Researcher: The target is pantothenate synthetase from Bacillus cereus, and the site is a patch of loops and helices rich in aromatic and charged residues.

Target sequence: MKIINTVQEMQQITNELRASGKSIGFVPTMGYLHEGHATLLRKAREENEIVVLSVFVNPLQFGPNEDLDRYPRDIDRDENVAKENSVDYLFYPSVEEMYPAEQTTTVEVVKRTDVLCGKQRPGHFAGVAIVLMKLFNITLPTRAYFGMKDAQQVAVIEGFVADFNIPVTIVPVDIVREEDGLAKSSRNVYLSPEEREEALHLYRSLCIAKERIETGERNAEIITTLVKEYIETYTKGTVDYADLYAYPSLQVVDKIEGRIILAIAVKFDNVRLIDNITLTVK

Starting minibinder, 90 residues: GYLEVIEKFVEKLENLLENGEATHENLVKAAEELKNEEGYDGLLDFLEYFFEDIFIYMKEEGDDESMKEFRKQFYAFAIEFLKYEAEQLR

Predicted complex (target, then binder):
């Protein structure tokens, strides 16, 4: 594994690799690598000849004028996780390397941002779009890998990749789950023991909805109502939302067809949990 | 509302940092102590959206001196970030 700290060197390497016909699997991260990132890296390793990992805390995603010198970093830990997952190149630029001068260009993401969790963070996706545009031009990936835990972010990324004809395939990676199906999340530590037992029903509700669709149900409201009623019957949680959208467009649908996402948010006493599934309906 | 929950959370984190108690467990407890406040769900959404990878990282790592220093740096960063967000809401 080779650590690359400059844009010029990283881009030179990836230009040469692509010119020689090598495939590049890219996993962009902000560091703090864990099992979820390892899952992305293993998939990238399986599907590509070269695996590039980036570790970069993008200031544009956190709002203007924040002092990034105060962001915690543990490159030694991240380097070890990268080695354990057979990463070929670790791109670890400084903020000054990525943003050496005042930016002359902004990007506004105008669709797929006003639903789900994105309603409260409208400027965030502009920062995501800018940094990924830069990273894709630096790392020249064949495929880039993102976890479906943030399905909205994946949908936003797919949107701007298509809008700009960026020659990368966005690979959504399934949510990592506990043995009982509960989506792995840092929020799970806030669950009481009783809530943790009930929390398996979040994923179970999605599986029940999937089975109902597979047996012929095509009315979106019937499916979202089924999920809400199931969760409220089998848990003490309150459903914040149970929404069904076309995916990745995130458009509201009345009739279930094509690729869709079913997404939920459930409020317990101590925590609000989210989950989703996608499926393709014939 | 949400502003008041952020301000209370900042105060809790400041006290934990000053007292040498900047741990993952105490961060979780500080957030849990706010569970009955209006705006609590907004705090959790915010923490997940910006800090989830760091929280998973802190949970998966041990408790050696380098990790203790990492947790202190995270508390200091989170305090300043949350103060900035609170200021935008005023």
């Amino acid at each position: 594994m080779k650590i690359i700290n400059t844009v010029q060197e990283m881009q030179q390497i990836t230009n040469e690799l692509r010119a020689s016909g090598k495939s590049i699997g890219f996993v962009p991260t902000m560091g703090y690598l864990h099992e979820g990132h390892a899952t992305l890296l293993r998939k990238a390793r399986e599907e590509n000849e070269i695996v590039v990992l980036s570790v970069f805390v993008n200031p544009l995603q956190f709002g203007p004028n924040e002092d990034l010198d105060r962001y915690p970093r543990d490159i030694d830990r991240d380097e070890n996780v990268a080695k354990e997952n057979s990463v070929d190149y670790l791109f670890y630029p400084s903020v000054e390397e990525m943003y050496p001068a005042e930016q002359t260009t902004t990007v506004e993401v105008v669709k797929r941002t006003d639903v789900l969790c994105g309603k409260q963070r409208p400027g965030h996706f502009a920062g995501v779009a800018i940094v990924l545009m830069k990273l894709f031009n630096i790392t020249l990936p064949t495929r880039a890998y993102f976890g479906m835990k943030d399905a909205q972010q994946v949908a936003v990324i797919e949107g701007f990749v298509a809008d700009f004809n960026i020659p990368v395939t966005i690979v959504p990676v399934d949510i990592v789950r506990e043995e009982d199906g509960l989506a792995k999340s840092s929020r799970n530590v806030y669950l009481s023991p009783e809530e943790r037992e009930e929390a398996l029903h979040l994923y179970r509700s999605l599986c029940i909805a999937k089975e109902r669709i597979e047996t012929g149900e095509r009315n979106a409201e019937i499916i979202t109502t089924l999920v809400k009623e199931y969760i409220e019957t089998y848990t003490k949680g309150t459903v914040d939302y149970a929404d069904l959208y076309a995916y990745p467009s995130l458009q509201v649908v009345d009739k279930i067809e094509g690729r869709i996402i079913l997404a939920i948010a459930v409020k317990f006493d101590n925590v609000r949990l989210i989950d989703n599934i996608t499926l393709t309906v014939k | 509302g949400y502003l008041e929950v952020i301000e209370k959370f900042v105060e809790k984190l400041e006290n934990l940092l000053e007292n040498g108690e900047a741990t993952h467990e105490n961060l979780v407890k500080a957030a849990e102590e706010l569970k009955n406040e209006e705006g609590y769900d907004g705090l959790l959404d915010f923490l997940e959206y910006f800090f989830e990878d760091i929280f998973i990282y802190m949970k998966e790592e041990g408790d050696d001196e380098s990790m203790k220093e990492f947790r202190k740096q995270f508390y200091a960063f989170a305090i300043e970030f949350l103060k900035y967000e609170a200021e935008q809401l005023r």

Modeller: Every structure and effect on binding here comes from computation, not experiment. Each mutant is compared with the template, the best design so far.

Researcher: Binder Leu27 has no steady target contact, and Lys35 hydrogen-bonds to target Asn270. What's the likely effect of L27Y with K35A?

Modeller: Likely a loss in binding, with no reliable pose. Alanine cannot make that hydrogen bond, but either edit could be responsible.

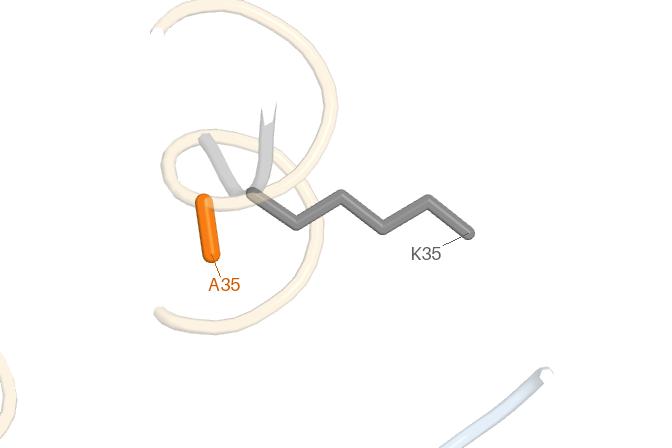
K35A is shown with the old binder overlaid on the new pose, old side chain gray and new orange; target residues, blue elsewhere, are too distant to draw. In every panel, a dashed line is a polar contact in that particular model; some don't hold up in repeat predictions, and the text doesn't count them.

Researcher: Binder Glu32 grazes target Tyr190 and Asn270, Glu52 bonds with target Lys149 and Ser186, and Ile54 touches target Tyr32. Is the E32L, E52L, I54L mutant worse?

Modeller: No, it is predicted to be better and becomes the template. Leu32 settles against target Tyr190 and Asn270, Leu52 loses the polar bonds, and Leu54 also reaches target Tyr71 and Pro72. Added nonpolar contact may outweigh the lost bonds.

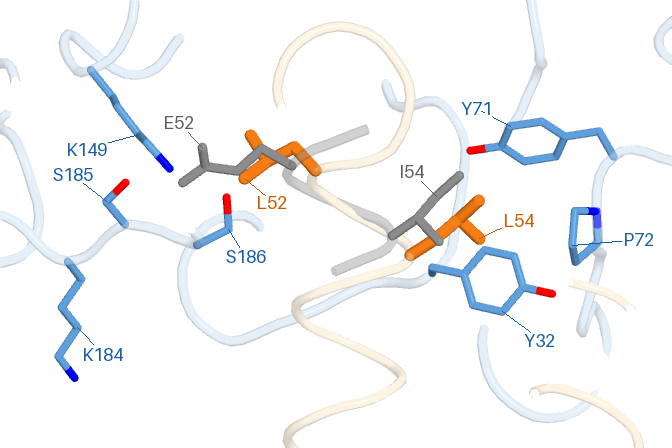
E52L and I54L are shown with target Tyr32, Tyr71, Pro72, Lys149 and Ser186.

Researcher: Binder Val28 rests against target Val189 and Tyr190, and Tyr40 hydrogen-bonds to the target's Asn270 backbone. What is expected of V28Y with Y40H?

Modeller: Likely greatly impaired binding, and the pose is uncertain. Tyrosine may crowd valine's space, or histidine may fall short of the backbone.

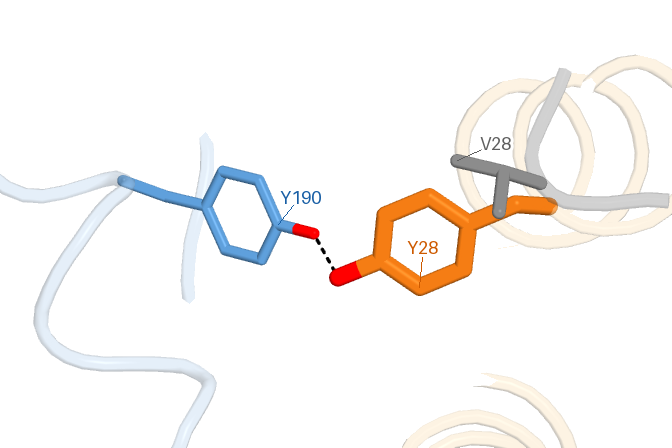
V28Y is shown with target Tyr190, the old binder overlaid on the new pose.

Researcher: Binder Asp41 pairs with target Lys267, Asp45 with target Arg187 and Arg272, and Tyr57 contacts target Tyr32, Asp74 and Arg77. Where does the D41W, D45Y, Y57R mutant land?

Modeller: Far below the template in predicted binding, without a dependable pose. Removing acids and adding arginine probably suits these basic neighbours poorly.

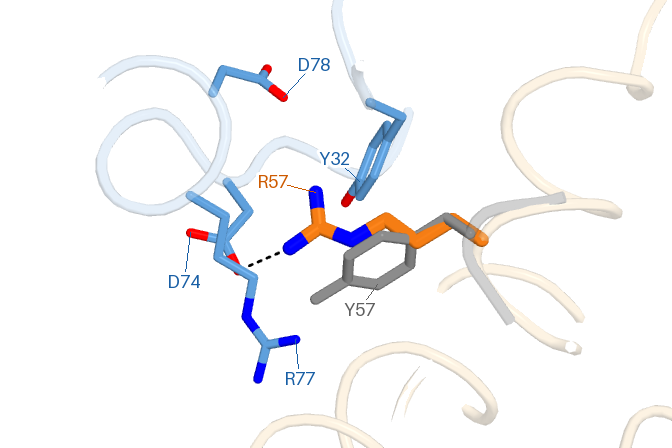
Y57R is shown with target Tyr32, Asp74 and Arg77.

Researcher: Binder Tyr40 and Tyr57 hydrogen-bond to target Asn270 and Asp74, respectively. How should Y40R with Y57Q rank?

Modeller: Far below the template, by prediction. The new contacts are unresolved, though losing either aromatic ring could matter.

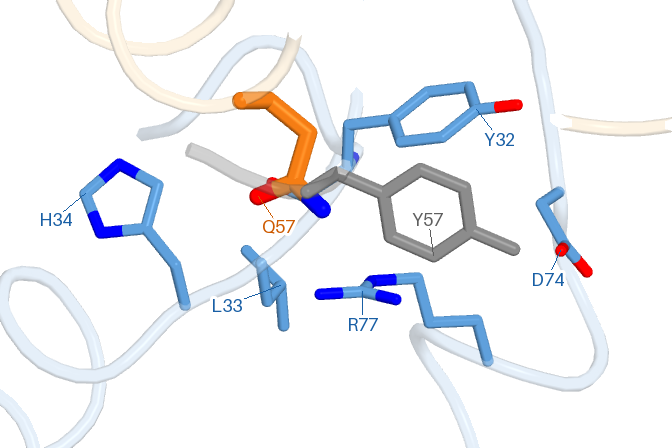
Y57Q is shown with target Tyr32, Asp74 and Arg77.

Researcher: Binder Tyr40, Phe50 and Ile56 meet target Asn270, Phe62 and His34, respectively. Which binds more tightly, the Y40W, F50H, I56L mutant or the template?

Modeller: The template, by a wide predicted margin. The mutant cannot be placed reliably; perhaps these contacts depend on exact side-chain shape.

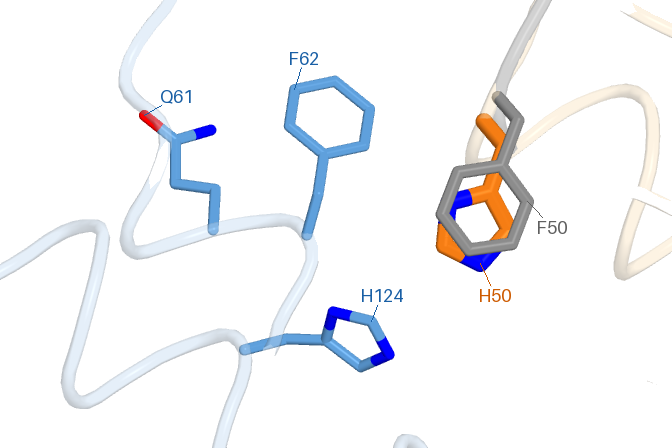
F50H is shown with target Gln61, Phe62 and His124.

Researcher: Binder Leu32 lies against target Tyr190 and Asn270, Glu60 brushes target His34, Glu35 and Arg77, and Tyr84 touches target Glu66. What's the likely effect of L32Y, E60F and Y84N?

Modeller: Likely a large loss in binding. With no trustworthy pose, crowding by the new rings is only a guess.

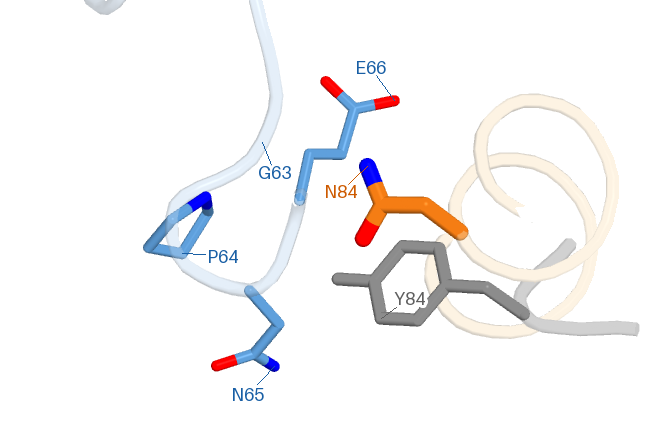
Y84N is shown with target Pro64, Asn65 and Glu66.

Researcher: Binder Leu54, in helix 3, touches target Tyr32, Tyr71 and Pro72. Is L54P worse?

Modeller: No, it is predicted to be equivalent, so the template stays. Proline keeps only target Tyr32 and usually strains helices; contacts shift elsewhere without clearly explaining the tolerance.

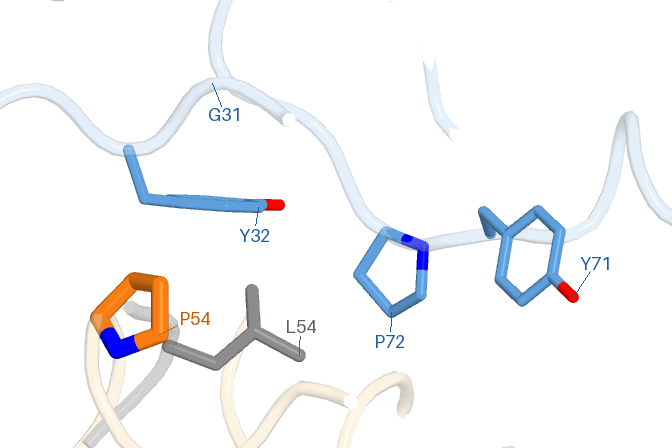
L54P is shown with target Tyr32, Tyr71 and Pro72.

Researcher: Binder Phe46, also in helix 3, only skims target Arg121. What is expected of F46V?

Modeller: Likely severely impaired binding, with no settled pose. That faint contact doesn't explain it; phenylalanine may support the binder's own fold.

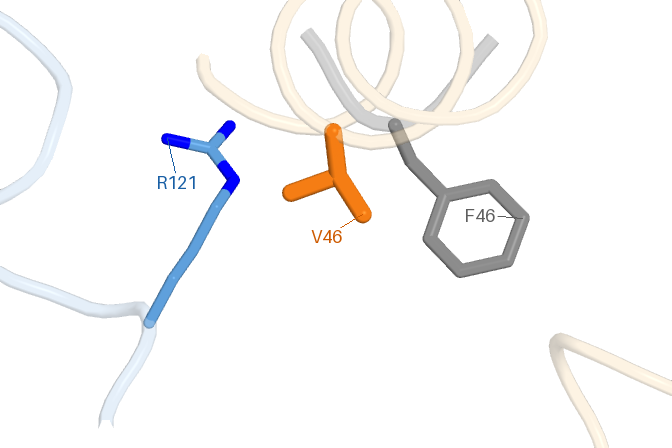
F46V is shown with target Arg121.

Researcher: Binder Asp53 hydrogen-bonds to target His34, and Phe77 lies across target Leu68, Arg70, Tyr71 and Pro72. Where does D53E with F77R land?

Modeller: Far below the template in the predictions, its placement unclear. Glutamate may overshoot the histidine, and arginine may be repelled by target Arg70.

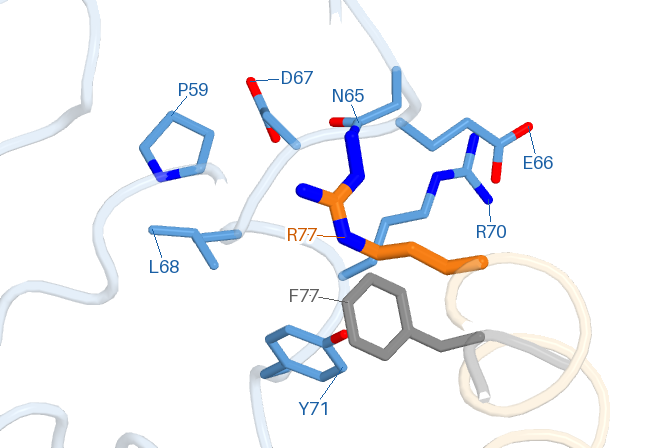
F77R is shown with target Leu68, Arg70 and Tyr71.

Researcher: Binder Tyr40 bonds to target Asn270, while Glu60 has only glancing contacts. How should Y40H with E60D rank?

Modeller: Far below the template in computed binding, with no reliable pose. Every mutant replacing Tyr40 fares badly, suggesting its hydrogen bond matters, though none changes it alone.

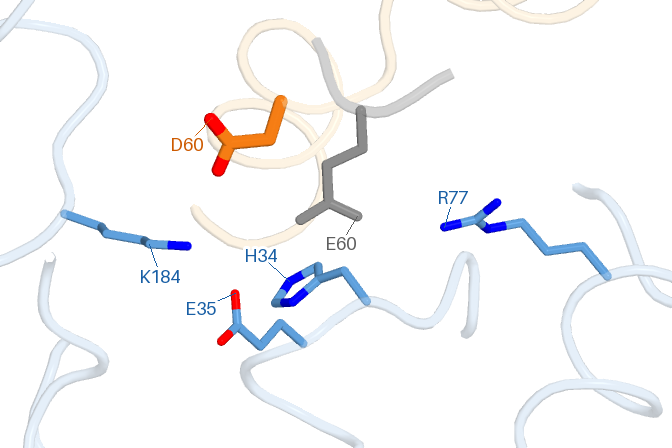
E60D is shown with target His34, Glu35 and Arg77.

Researcher: Binder Leu54 still touches target Tyr32, Tyr71 and Pro72. Which binds more tightly, L54I or the template?

Modeller: L54I is predicted to, so this return to the starting residue is carried forward. Isoleucine keeps both tyrosines, while binder Phe74 regains target Pro72. Branching nearer the backbone may fit better here.

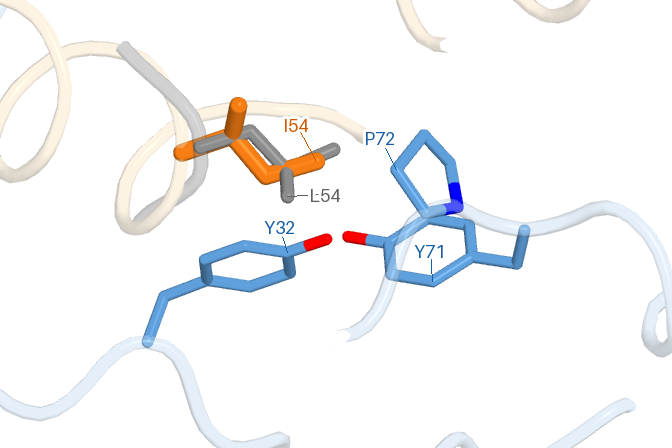
L54I is shown with target Tyr32, Tyr71 and Pro72.

Researcher: Binder Phe46 skims target Arg121, Glu48 bonds with target Ser186 and Arg187, and Asp53 meets target His34 and His37. What's the likely effect of F46Y, E48Q and D53Y?

Modeller: Likely a large loss, and the pose is doubtful. Glutamine cannot keep the salt bridge to target Arg187, and tyrosine may be too bulky beside the histidines.

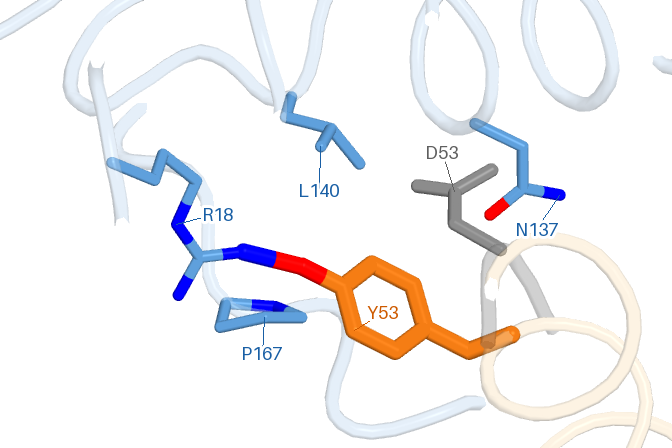
D53Y is shown with target Arg18, Asn137, Leu140 and Pro167, the old binder overlaid on the new pose.

Researcher: Binder Asp41 pairs with target Lys267, and Leu52 leans on target Lys149 and Ser186. Is D41E with L52E worse?

Modeller: No, it is predicted to be far better and becomes the template. Glu41 forms a salt bridge with target Arg187, and the restored Glu52 hydrogen-bonds to target Ser186's side chain and backbone. Binder Tyr49 and Phe50 gain hydrogen bonds too. Long acidic side chains probably suit this basic, polar patch, though neither edit is isolated.

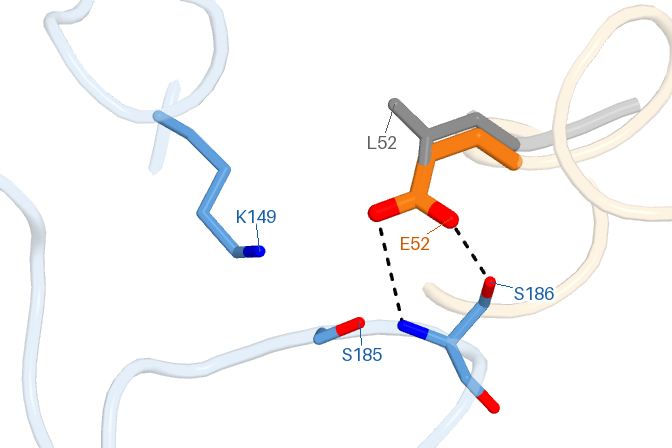
L52E is shown with target Lys149, Ser185 and Ser186.

Researcher: Binder Leu44 touches target Tyr190 and Val271, Phe50 contacts target Phe62, Tyr71 and Arg121, and Glu85 pairs with that arginine. What is expected of L44F, F50E and E85Y?

Modeller: Likely greatly impaired binding. Phe44 adds contact with target Arg187, which binder Glu41 lets go. Glu50 pairs with target Arg121 but leaves Phe62, and binder Tyr85 has no steady partner. New salt bridges apparently cannot offset the lost contacts.

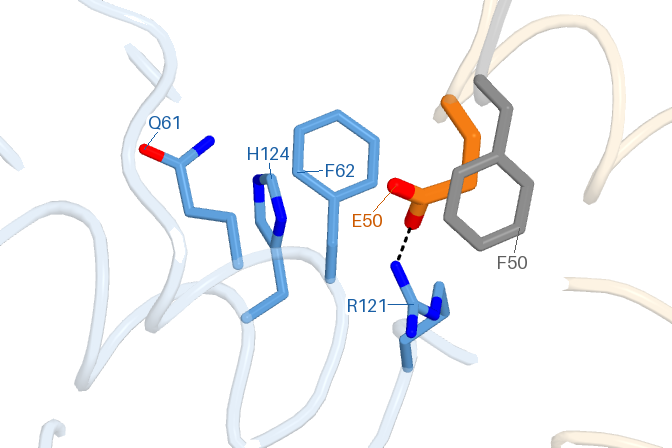
F50E is shown with target Phe62, Arg121 and His124.

Researcher: Which design ranks highest overall?

Modeller: The D41E, L52E mutant, predicted to bind far better than the start. It differs from the start only by E32L and D41E.

Final sequence: GYLEVIEKFVEKLENLLENGEATHENLVKAALELKNEEGYEGLLDFLEYFFEDIFIYMKEEGDDESMKEFRKQFYAFAIEFLKYEAEQLR

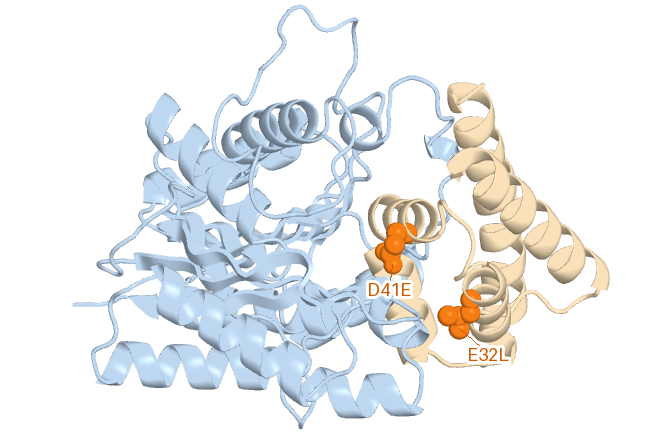
The final complex is shown with the target pale blue, the binder pale orange and side chains differing from the start as orange spheres.

Researcher: What does this target want from a binder?

Modeller: The predictions favor an acidic helix 3, with binder Glu41, Asp45 and Glu48 around target Arg187, Glu52 at target Ser186 and Asp53 at target His34. They favor aliphatic residues at binder positions 28, 32 and 44 against target Tyr190, and isoleucine at 54 against target Tyr32 and Tyr71. Binder Tyr40, Tyr49 and Tyr57 supply rings with hydrogen bonds, while Phe50 and Phe77 cover target aromatics.

They disfavor shrinking binder Phe46 to valine and, judging only from combined edits, trading interface acids for bulky rings or interface rings for polar side chains.